Fitting a small helical binder to a strand-rich face of a Leptospira DUF4968 protein

The surface in question is mostly β-strand, with a few loops at its edges. Greasy side chains, leucine, isoleucine, proline and tyrosine, lie across it in patches, with serines between them and charged residues around them. It belongs to a DUF4968 domain-containing protein from Leptospira, and the sequence used here may be just one domain of that protein. The binder is a 77-residue minibinder that lays helices across this face. Everything below is a computer prediction: the structures are modelled, the outcomes come from a model's view of the interface, and nothing was measured.

Target sequence: MKLILINSISIILLFSTNKLYSQKISAEMESDRLIIKYENKIFKIKTLGNSITRYHAFGKKYIFELHINPSLGELIVFDTVKKTTEDSYLYTNYHITKDNLIIILLSSPHYTQDRIDGNRWSLYVNHKLLKKNLVVKDRISFDEEKNLIKIYDGEKLLLKLVKSENHIDVYTLTSES
Starting binder: MSIREIAERILKKYEKELADPLKMLETAKKAVDEIIKEFSKQREPTKDDIHELAKTIIEYMGDPPARIALLEALLEQ

Backbone model:
């Protein structure tokens, strides 16, 4: 009698708690802070962005895309296990690989004399600068295969990232000239 | 003295060089290094100080391309 009752209570509590906690996150901007509500707790993060473009789950993390201006965003990564955020990422374009590398392309206008002569782009992976002075003329896109990430400028291959055990090799068509 | 106040002074100091396309990238690195060194005379910068510096750079008026160059220089610190 006593053992059966204990087992029944444990089963009911398990089902109730799992369903409640697996599905609740919300976020809003409050001035220059991202307000995250997760598991009945409130997290306030200072941000450079002023509005949420979108956010989504990615494994045990939530990725928040914040707007700064048309060519500059801020990426906030909320870790649901540690219940904290990583250092934010500034980006023009980004891709998160299936194994959680954060690939950033950051653009700035390039001046020659007193006029803009295109853009100079920088490549970061997990906050580490890997290439500078990339010329991009069209829309950036990403193609991911296991340990190979291809980055395109329109239909032209711009970069290959090849992952090995402890580093990333970067291959460009233009960086060797 | 706040890192914002130091940044505003030093960005003003380098205003002309930051507007020069040939000098902009080198000057951005120099300016960010100088801001951090000047602030560090008072205390070590925290993550909150670096955040405030980034916010000041984003709010910097007069040369939008220099804002990105300064932010990239800050990321390289």
């Amino acid at each position: 009698m006593k053992l059966i009752l204990i087992n029944s209570i444990s089963i009911i509590l398990l089902f109730s708690t799992n369903k409640l906690y697996s599905q609740k996150i919300s976020a809003e901007m409050e001035s220059d802070r991202l307000i995250i509500k997760y598991e009945n707790k409130i997290f306030k993060i200072k941000t450079l962005g002023n509005s949420i473009t979108r956010y989504h789950a990615f494994g045990k993390k939530y990725i928040f895309e914040l707007h700064i201006n048309p060519s500059l965003g801020e990426l906030i990564v909320f870790d649901t296990v540690k219940k904290t955020t990583e250092d934010s990422y500034l980006y023009t374009n980004y891709h998160i690989t299936k194994d959680n590398l954060i690939i950033i392309l950051l653009s700035s206008p390039h001046y020659t004399q007193d006029r803009i002569d295109g853009n100079r782009w920088s490549l970061y992976v997990n906050h580490k600068l890997l290439k500078k002075n990339l010329v991009v003329k069209d829309r950036i896109s990403f193609d991911e295969e296991k340990n190979l990430i291809k980055i395109y400028d329109g239909e032209k291959l711009l970069l290959k990232l090849v992952k090995s055990e402890n580093h990333i090799d970067v291959y460009t068509l233009t960086s060797e000239s | 003295m706040s890192i914002r106040e130091i940044a505003e002074r030093i960005l003003k100091k380098y205003e002309k060089e930051l507007a020069d396309p040939l000098k902009m990238l080198e000057t951005a690195k120099k300016a960010v290094d100088e801001i951090i060194k000047e602030f560090s005379k008072q205390r070590e910068p925290t993550k909150d100080d670096i955040h405030e510096l980034a916010k000041t750079i984003i709010e910097y008026m007069g040369d939008p391309p220099a804002r990105i160059a300064l932010l990239e220089a800050l990321l390289e610190q």

In the starting model, the binder's third helix covers one patch of the target. His51 packs against Lys46, Thr47 and Leu48, Ala54 against Leu48, and Ile58 against Leu48 and Ile68, while Lys47 and Lys55 form salt bridges with Asp87 and Asp32. The fourth helix covers another: Pro65 meets Pro109 and Tyr111, Ile68 meets Leu72 and Ser108, Leu71 meets Leu90, and Glu72 sits on Leu106 and hydrogen-bonds to Ser122. Each design below was built on the best one so far, called the template.

The first design combined p.Ala54Val with p.Leu75Phe. Ala54 packed on the target's Leu48, and Leu75, near the end of helix 4, lightly touched Leu106 and Tyr124. Against the target, the double variant was predicted to perform worse than the starting design, which stayed the template. The model gave no reliable placement for either new side chain, so the contacts cannot say which one was at fault. Both are bulkier than what they replaced, and a poorer fit is one possible reason.

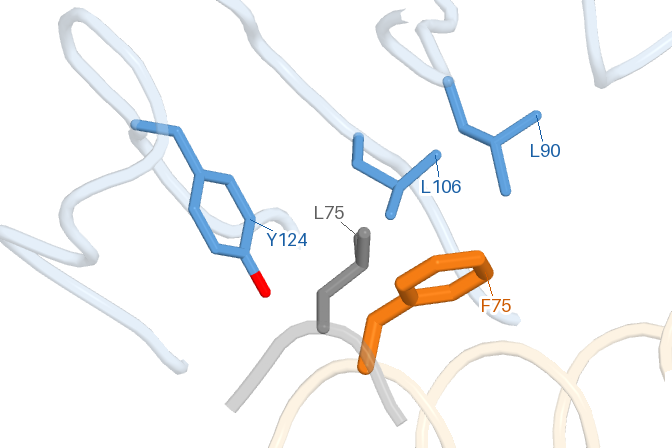
Close-up of p.Leu75Phe near target residues Leu90, Leu106 and Tyr124, with the old side chain in gray, the new one in orange and the target in blue. The close-ups each come from a single predicted structure, whose polar contacts are dashed; the text goes by what most predictions agree on, which may be fewer bonds.

Next came p.Asp48Val alone. Asp48, on helix 3, made only slight contact with the target's Lys46. The computed verdict on p.Asp48Val: a worse binder, and the starting design was kept. The new valine had no dependable position in the model. A likely reason is charge, since aspartate's negative charge suits a neighboring lysine and valine has none to offer.

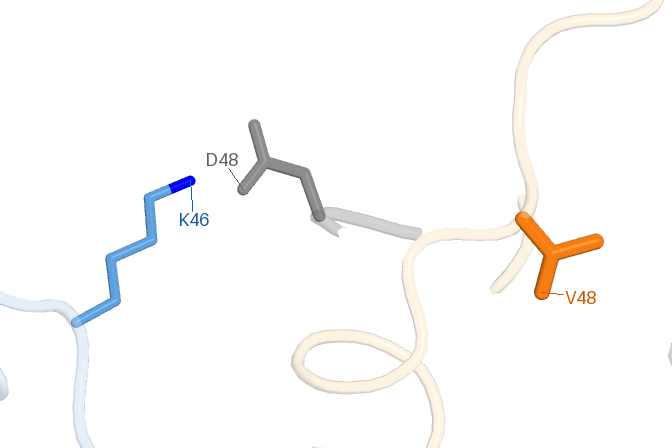
Close-up of p.Asp48Val beside target Lys46, with the variant laid onto the earlier design's pose.

The third design returned to position 54 with p.Ala54Lys, again replacing the small alanine that packed on Leu48. If the binder is edited this way, the model expects it to bind the target much more strongly, and this design became the new template. Lys54 still packed on Leu48, so the list of contacts did not change. The inference is that lysine's long carbon chain can cover more of the leucine while its charged end stays in water.

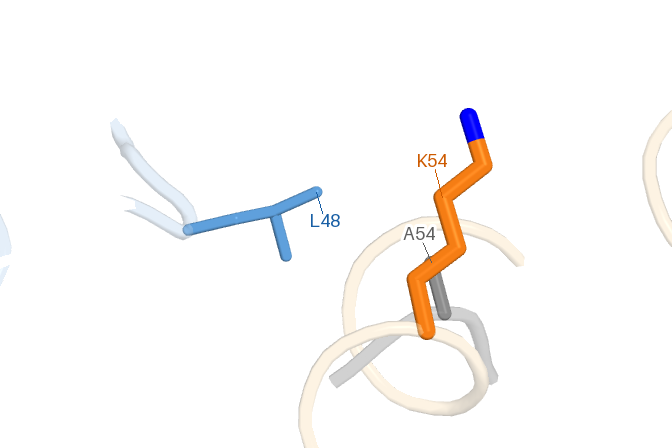
Close-up of p.Ala54Lys next to target Leu48.

Two substitutions followed together, p.Thr56Ile and p.Glu72Gln. Thr56 had no lasting contact with the target, while Glu72 packed on Leu106 and hydrogen-bonded to Ser122. Predicted affinity for the double variant went down sharply, and the Lys54 design remained the template. Ile56 still touched nothing on the target. Gln72 kept Leu106 but bonded to Ser108 instead, Leu75 gained packing on Leu90, and Ile68 lost Leu72. These modest shifts don't explain so large a drop, and the two edits can't be separated.

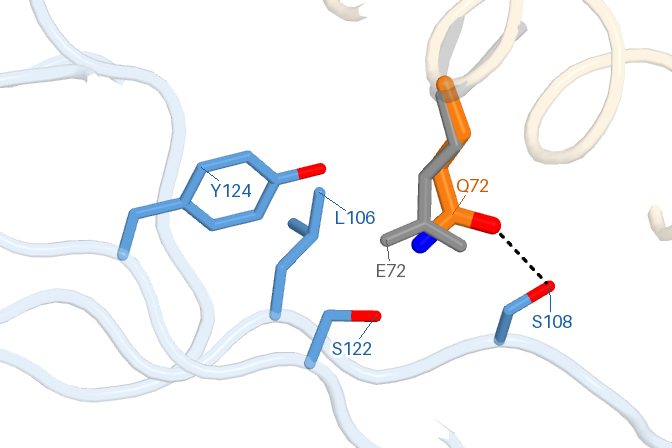
Close-up of p.Glu72Gln among target residues Leu106, Ser108, Ser122 and Tyr124.

The fifth design made four substitutions: p.His51Gln, p.Lys54Arg, p.Pro65Gln and p.Ala69Asp. His51 covered Lys46, Thr47 and Leu48, Lys54 covered Leu48, Pro65 packed on Pro109, and Ala69 had no steady partner. Against the target, this variant was predicted to perform far worse than the template, which was retained. None of the four new side chains could be placed with confidence. Trading proline for polar glutamine beside Pro109 may have cost greasy contact, but nothing here isolates that from the other three changes.

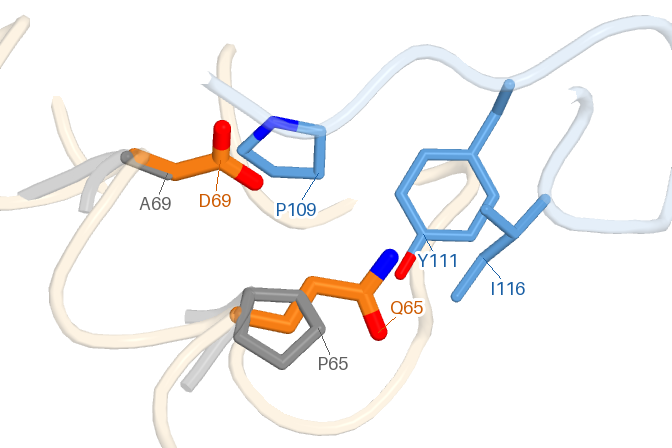
Close-up of p.Pro65Gln and p.Ala69Asp near target residues Pro109, Tyr111 and Ile116, with the variant laid onto the earlier design's pose.

Then p.Pro21His was paired with p.Leu75Ile. Pro21, in a loop, packed on Tyr111, and Leu75 packed on Tyr124. The pair's computed result: a much worse binder, so the template stood. The binder shifted on the target, and neither His21 nor Ile75 kept a steady contact. Lys29 also moved away from Lys132, a neighbor of the same charge. The loss of two greasy contacts with tyrosines probably contributed, though the share of each edit is unknown.

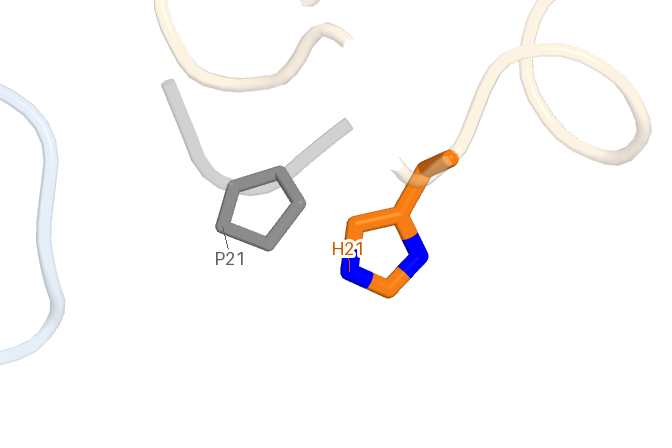
Close-up of p.Pro21His, with the old binder laid onto the new pose and no target residue close enough to be drawn.

The seventh design tested p.Leu71Tyr by itself. Leu71, in the middle of helix 4, packed on Leu90. With this edit, the binder is expected to bind the target far less strongly, and the template was unchanged. Tyr71 actually reached more of the target, packing on both Leu90 and Leu106. Elsewhere, however, Lys47 lost its salt bridge with Asp87, Ile58 lost Ile68, and Lys29 left Lys132. The larger ring probably pushed the helices out of their earlier fit.

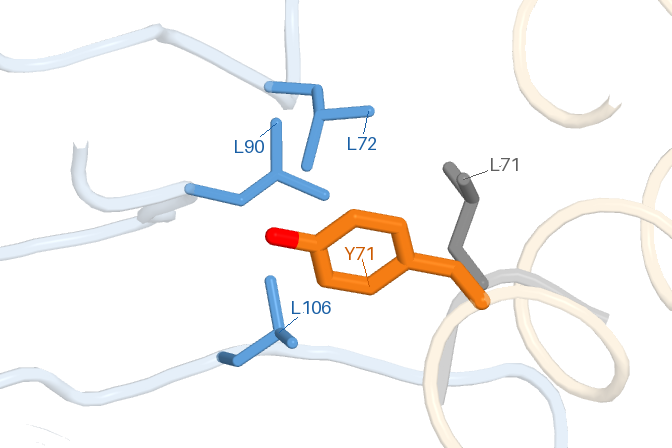
Close-up of p.Leu71Tyr among target residues Leu72, Leu90 and Leu106.

Another single change, p.Ala69Val, enlarged a helix 4 residue that had no steady contact with the target. Predicted affinity stayed about the same, and the template was not replaced. Val69 just grazed Pro109. The likely reading is that valine is greasy enough for this spot but too short to gain much there.

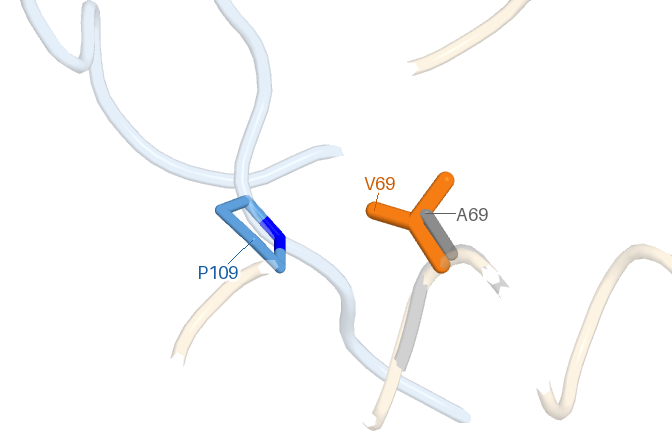
Close-up of p.Ala69Val near target Pro109.

The ninth design carried p.Ala31Val, p.His51Phe, p.Arg67Ser and p.Ala69Leu. His51 packed on Lys46, Thr47 and Leu48, Arg67 lightly touched Asn69, and Ala31 and Ala69 had no steady contacts. Against the target, the combination was predicted to perform better than the template, and all four changes were carried forward. Phe51 covered the same three residues as histidine had, Leu69 now packed on Pro109, and Lys55 gained packing on Asp32. Val31 and Ser67 made no steady contact, and Ile68 lost Leu72. More greasy surface at 51 and 69 is a plausible source of the gain, but the four came as a set.

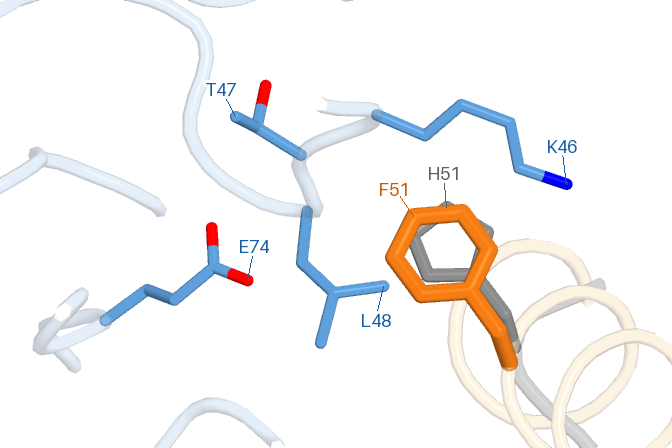
Close-up of p.His51Phe among target residues Lys46, Thr47, Leu48 and Glu74.

Position 51 was then tested alone with p.Phe51Gln, which replaced the ring lying on Lys46, Thr47 and Leu48. The computed answer: a far worse binder, and Phe51 stayed in the template. Gln51 hydrogen-bonded to the backbone of Lys46 and still packed on Leu48, but it lost its packing on Lys46 and Thr47. One hydrogen bond apparently did not make up for the lost aromatic surface.

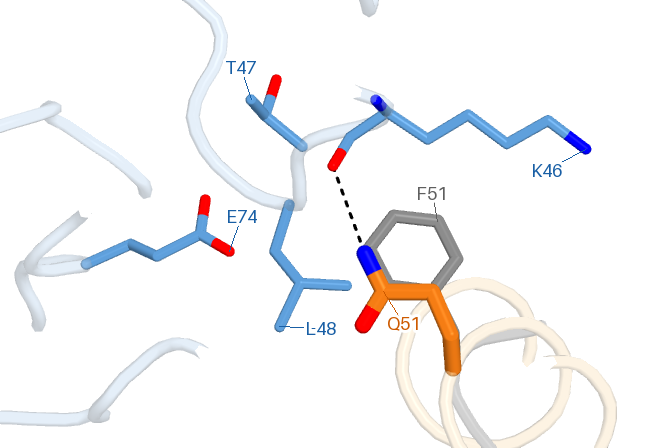
Close-up of p.Phe51Gln among target residues Lys46, Thr47, Leu48 and Glu74.

The next design changed two neighboring prolines, with p.Pro64Thr and p.Pro65Lys. Pro64 made slight contact with Asn69 and Ser71, and Pro65 packed on Pro109 and Tyr111. Edited this way, the binder is predicted to bind the target more strongly, and the pair entered the template. Lys65 kept Pro109 and exchanged Tyr111 for Ile116. Thr64 had no steady contact, but Asp63 beside it now packed on Asn69 and hydrogen-bonded to Ser71. Lysine's carbon chain can lie on greasy residues while its charge faces water, which may help, though the two edits weren't tested apart.

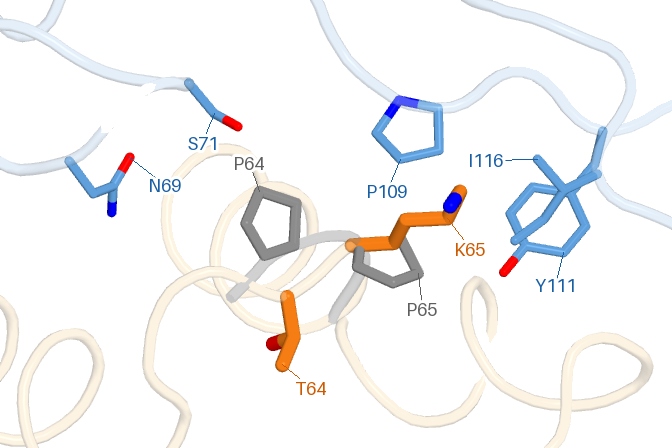
Close-up of p.Pro65Lys and p.Pro64Thr near target residues Asn69, Ser71, Pro109, Tyr111 and Ile116.

Four substitutions came next: p.Met24Phe, p.Leu25Trp, p.Lys65Val and p.Glu72Leu. Met24 and Leu25 both packed on Tyr111, Lys65 on Pro109 and Ile116, and Glu72 hydrogen-bonded to Ser108. Predicted affinity fell heavily, and the template was kept. Phe24 held on to Tyr111, but Trp25 lost it. Val65 reached only Pro109, and Leu72 made just light contact with Leu106, Ser108 and Tyr124. Ile68 also lost Pro109, and Leu69 lost Tyr111. Leucine cannot replace glutamate's hydrogen bond, one likely cost among several.

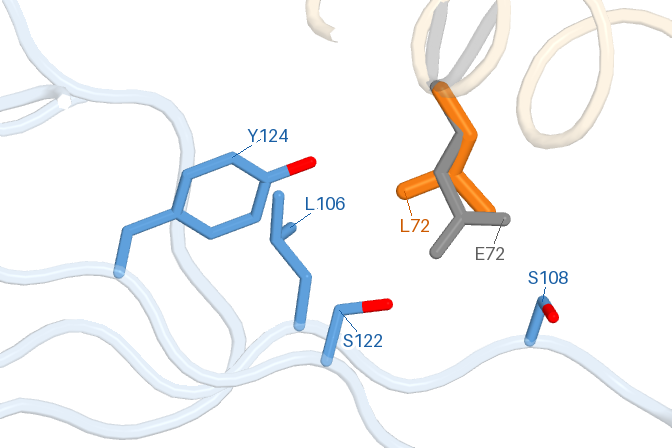
Close-up of p.Glu72Leu among target residues Leu106, Ser108, Ser122 and Tyr124.

The thirteenth design joined p.Phe51Tyr to p.Ile68Asn. Phe51 packed on its usual trio, Lys46, Thr47 and Leu48, and Ile68 on Ser108 and Pro109. Against the target, the variant was predicted to perform far worse than the template, which stayed in place. Tyr51 kept all three contacts and added a hydrogen bond to the backbone of Thr47. Asn68 bonded to Ser71 and kept Pro109 but lost Ser108. Asp48 even gained a salt bridge with Lys46, and Leu75 gained Leu90. The contact list alone doesn't account for the fall; swapping greasy isoleucine for polar asparagine is a reasonable suspect.

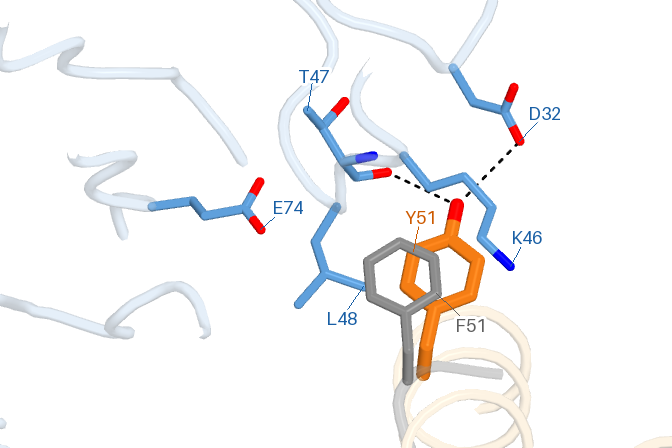
Close-up of p.Phe51Tyr among target residues Asp32, Lys46, Thr47, Leu48 and Glu74.

Next, p.Phe51Gly, p.Asp63Glu, p.Leu71Met and p.Glu72Tyr were made together. Phe51 covered Lys46, Thr47 and Leu48, Asp63 packed on Asn69 and bonded to Ser71, Leu71 sat on Leu90, and Glu72 bonded to Ser108. The model's call: a much worse binder, with no change to the template. It could not place any of the four new residues reliably. Glycine has no side chain to cover the patch that Phe51 had filled, which probably hurt, but the other edits may have done so too.

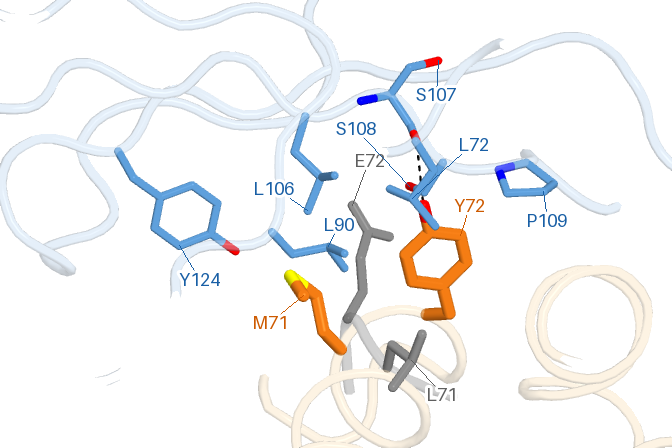
Close-up of p.Glu72Tyr and p.Leu71Met near target residues Leu72, Leu90, Leu106, Ser107, Ser108, Pro109 and Tyr124.

The last design was p.Ile58Arg alone. Ile58 packed on Leu48 and Ile68. With arginine there, the binder is expected to bind the target far less strongly, and the template stood. Arg58 had no trustworthy placement. The probable reason is that a charged side chain is a poor match for a spot lined by leucine and isoleucine.

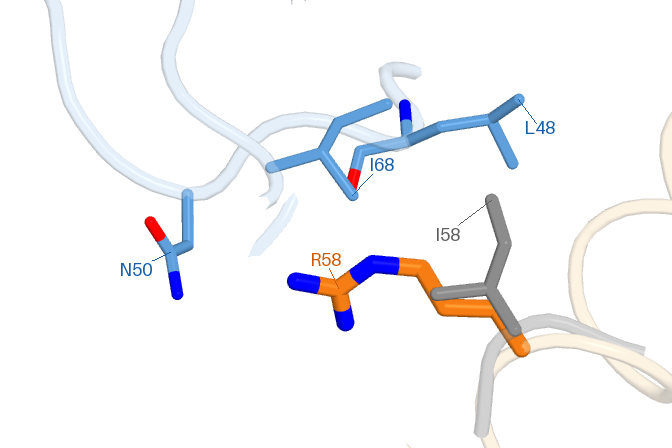
Close-up of p.Ile58Arg near target residues Leu48, Asn50 and Ile68.

The best design overall was therefore the eleventh, which carries Val31, Phe51, Lys54, Thr64, Lys65, Ser67 and Leu69. It is predicted to bind far better than the starting design.

Final binder: MSIREIAERILKKYEKELADPLKMLETAKKVVDEIIKEFSKQREPTKDDIFELKKTIIEYMGDTKASILLLEALLEQ

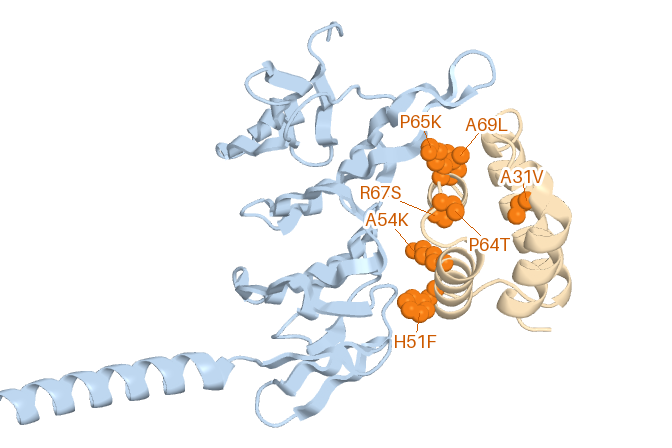
The whole final complex, with the target in pale blue, the binder in pale orange and the side chains that differ from the start shown as orange spheres.

What does this target want from a binder? On helix 3, the predictions favor a broad aromatic at 51 over Lys46, Thr47 and Leu48. Phenylalanine was in the best design, and glutamine alone was much worse. Position 54 suits lysine, whose long chain can lie on Leu48, and 58 wants a greasy residue such as isoleucine, not a charge. Acidic Asp48 near Lys46 is worth keeping, as is Lys55 opposite Asp32, which was never varied.

On helix 4, leucine at 71 suits Leu90, and tyrosine there was much worse. Leucine at 69 can pack on Pro109 and Tyr111, and lysine at 65 can lie along Pro109 and Ile116, though both arrived in groups. Glu72, bonded to Ser108, is best left alone, since every design that changed it fell sharply, always alongside other edits. The same caution applies to Ile68 and Leu75, and to Asp63 next to Asn69 and Ser71. Above all, the predictions warn against giving up greasy cover for an extra hydrogen bond, and against judging a design by its number of contacts.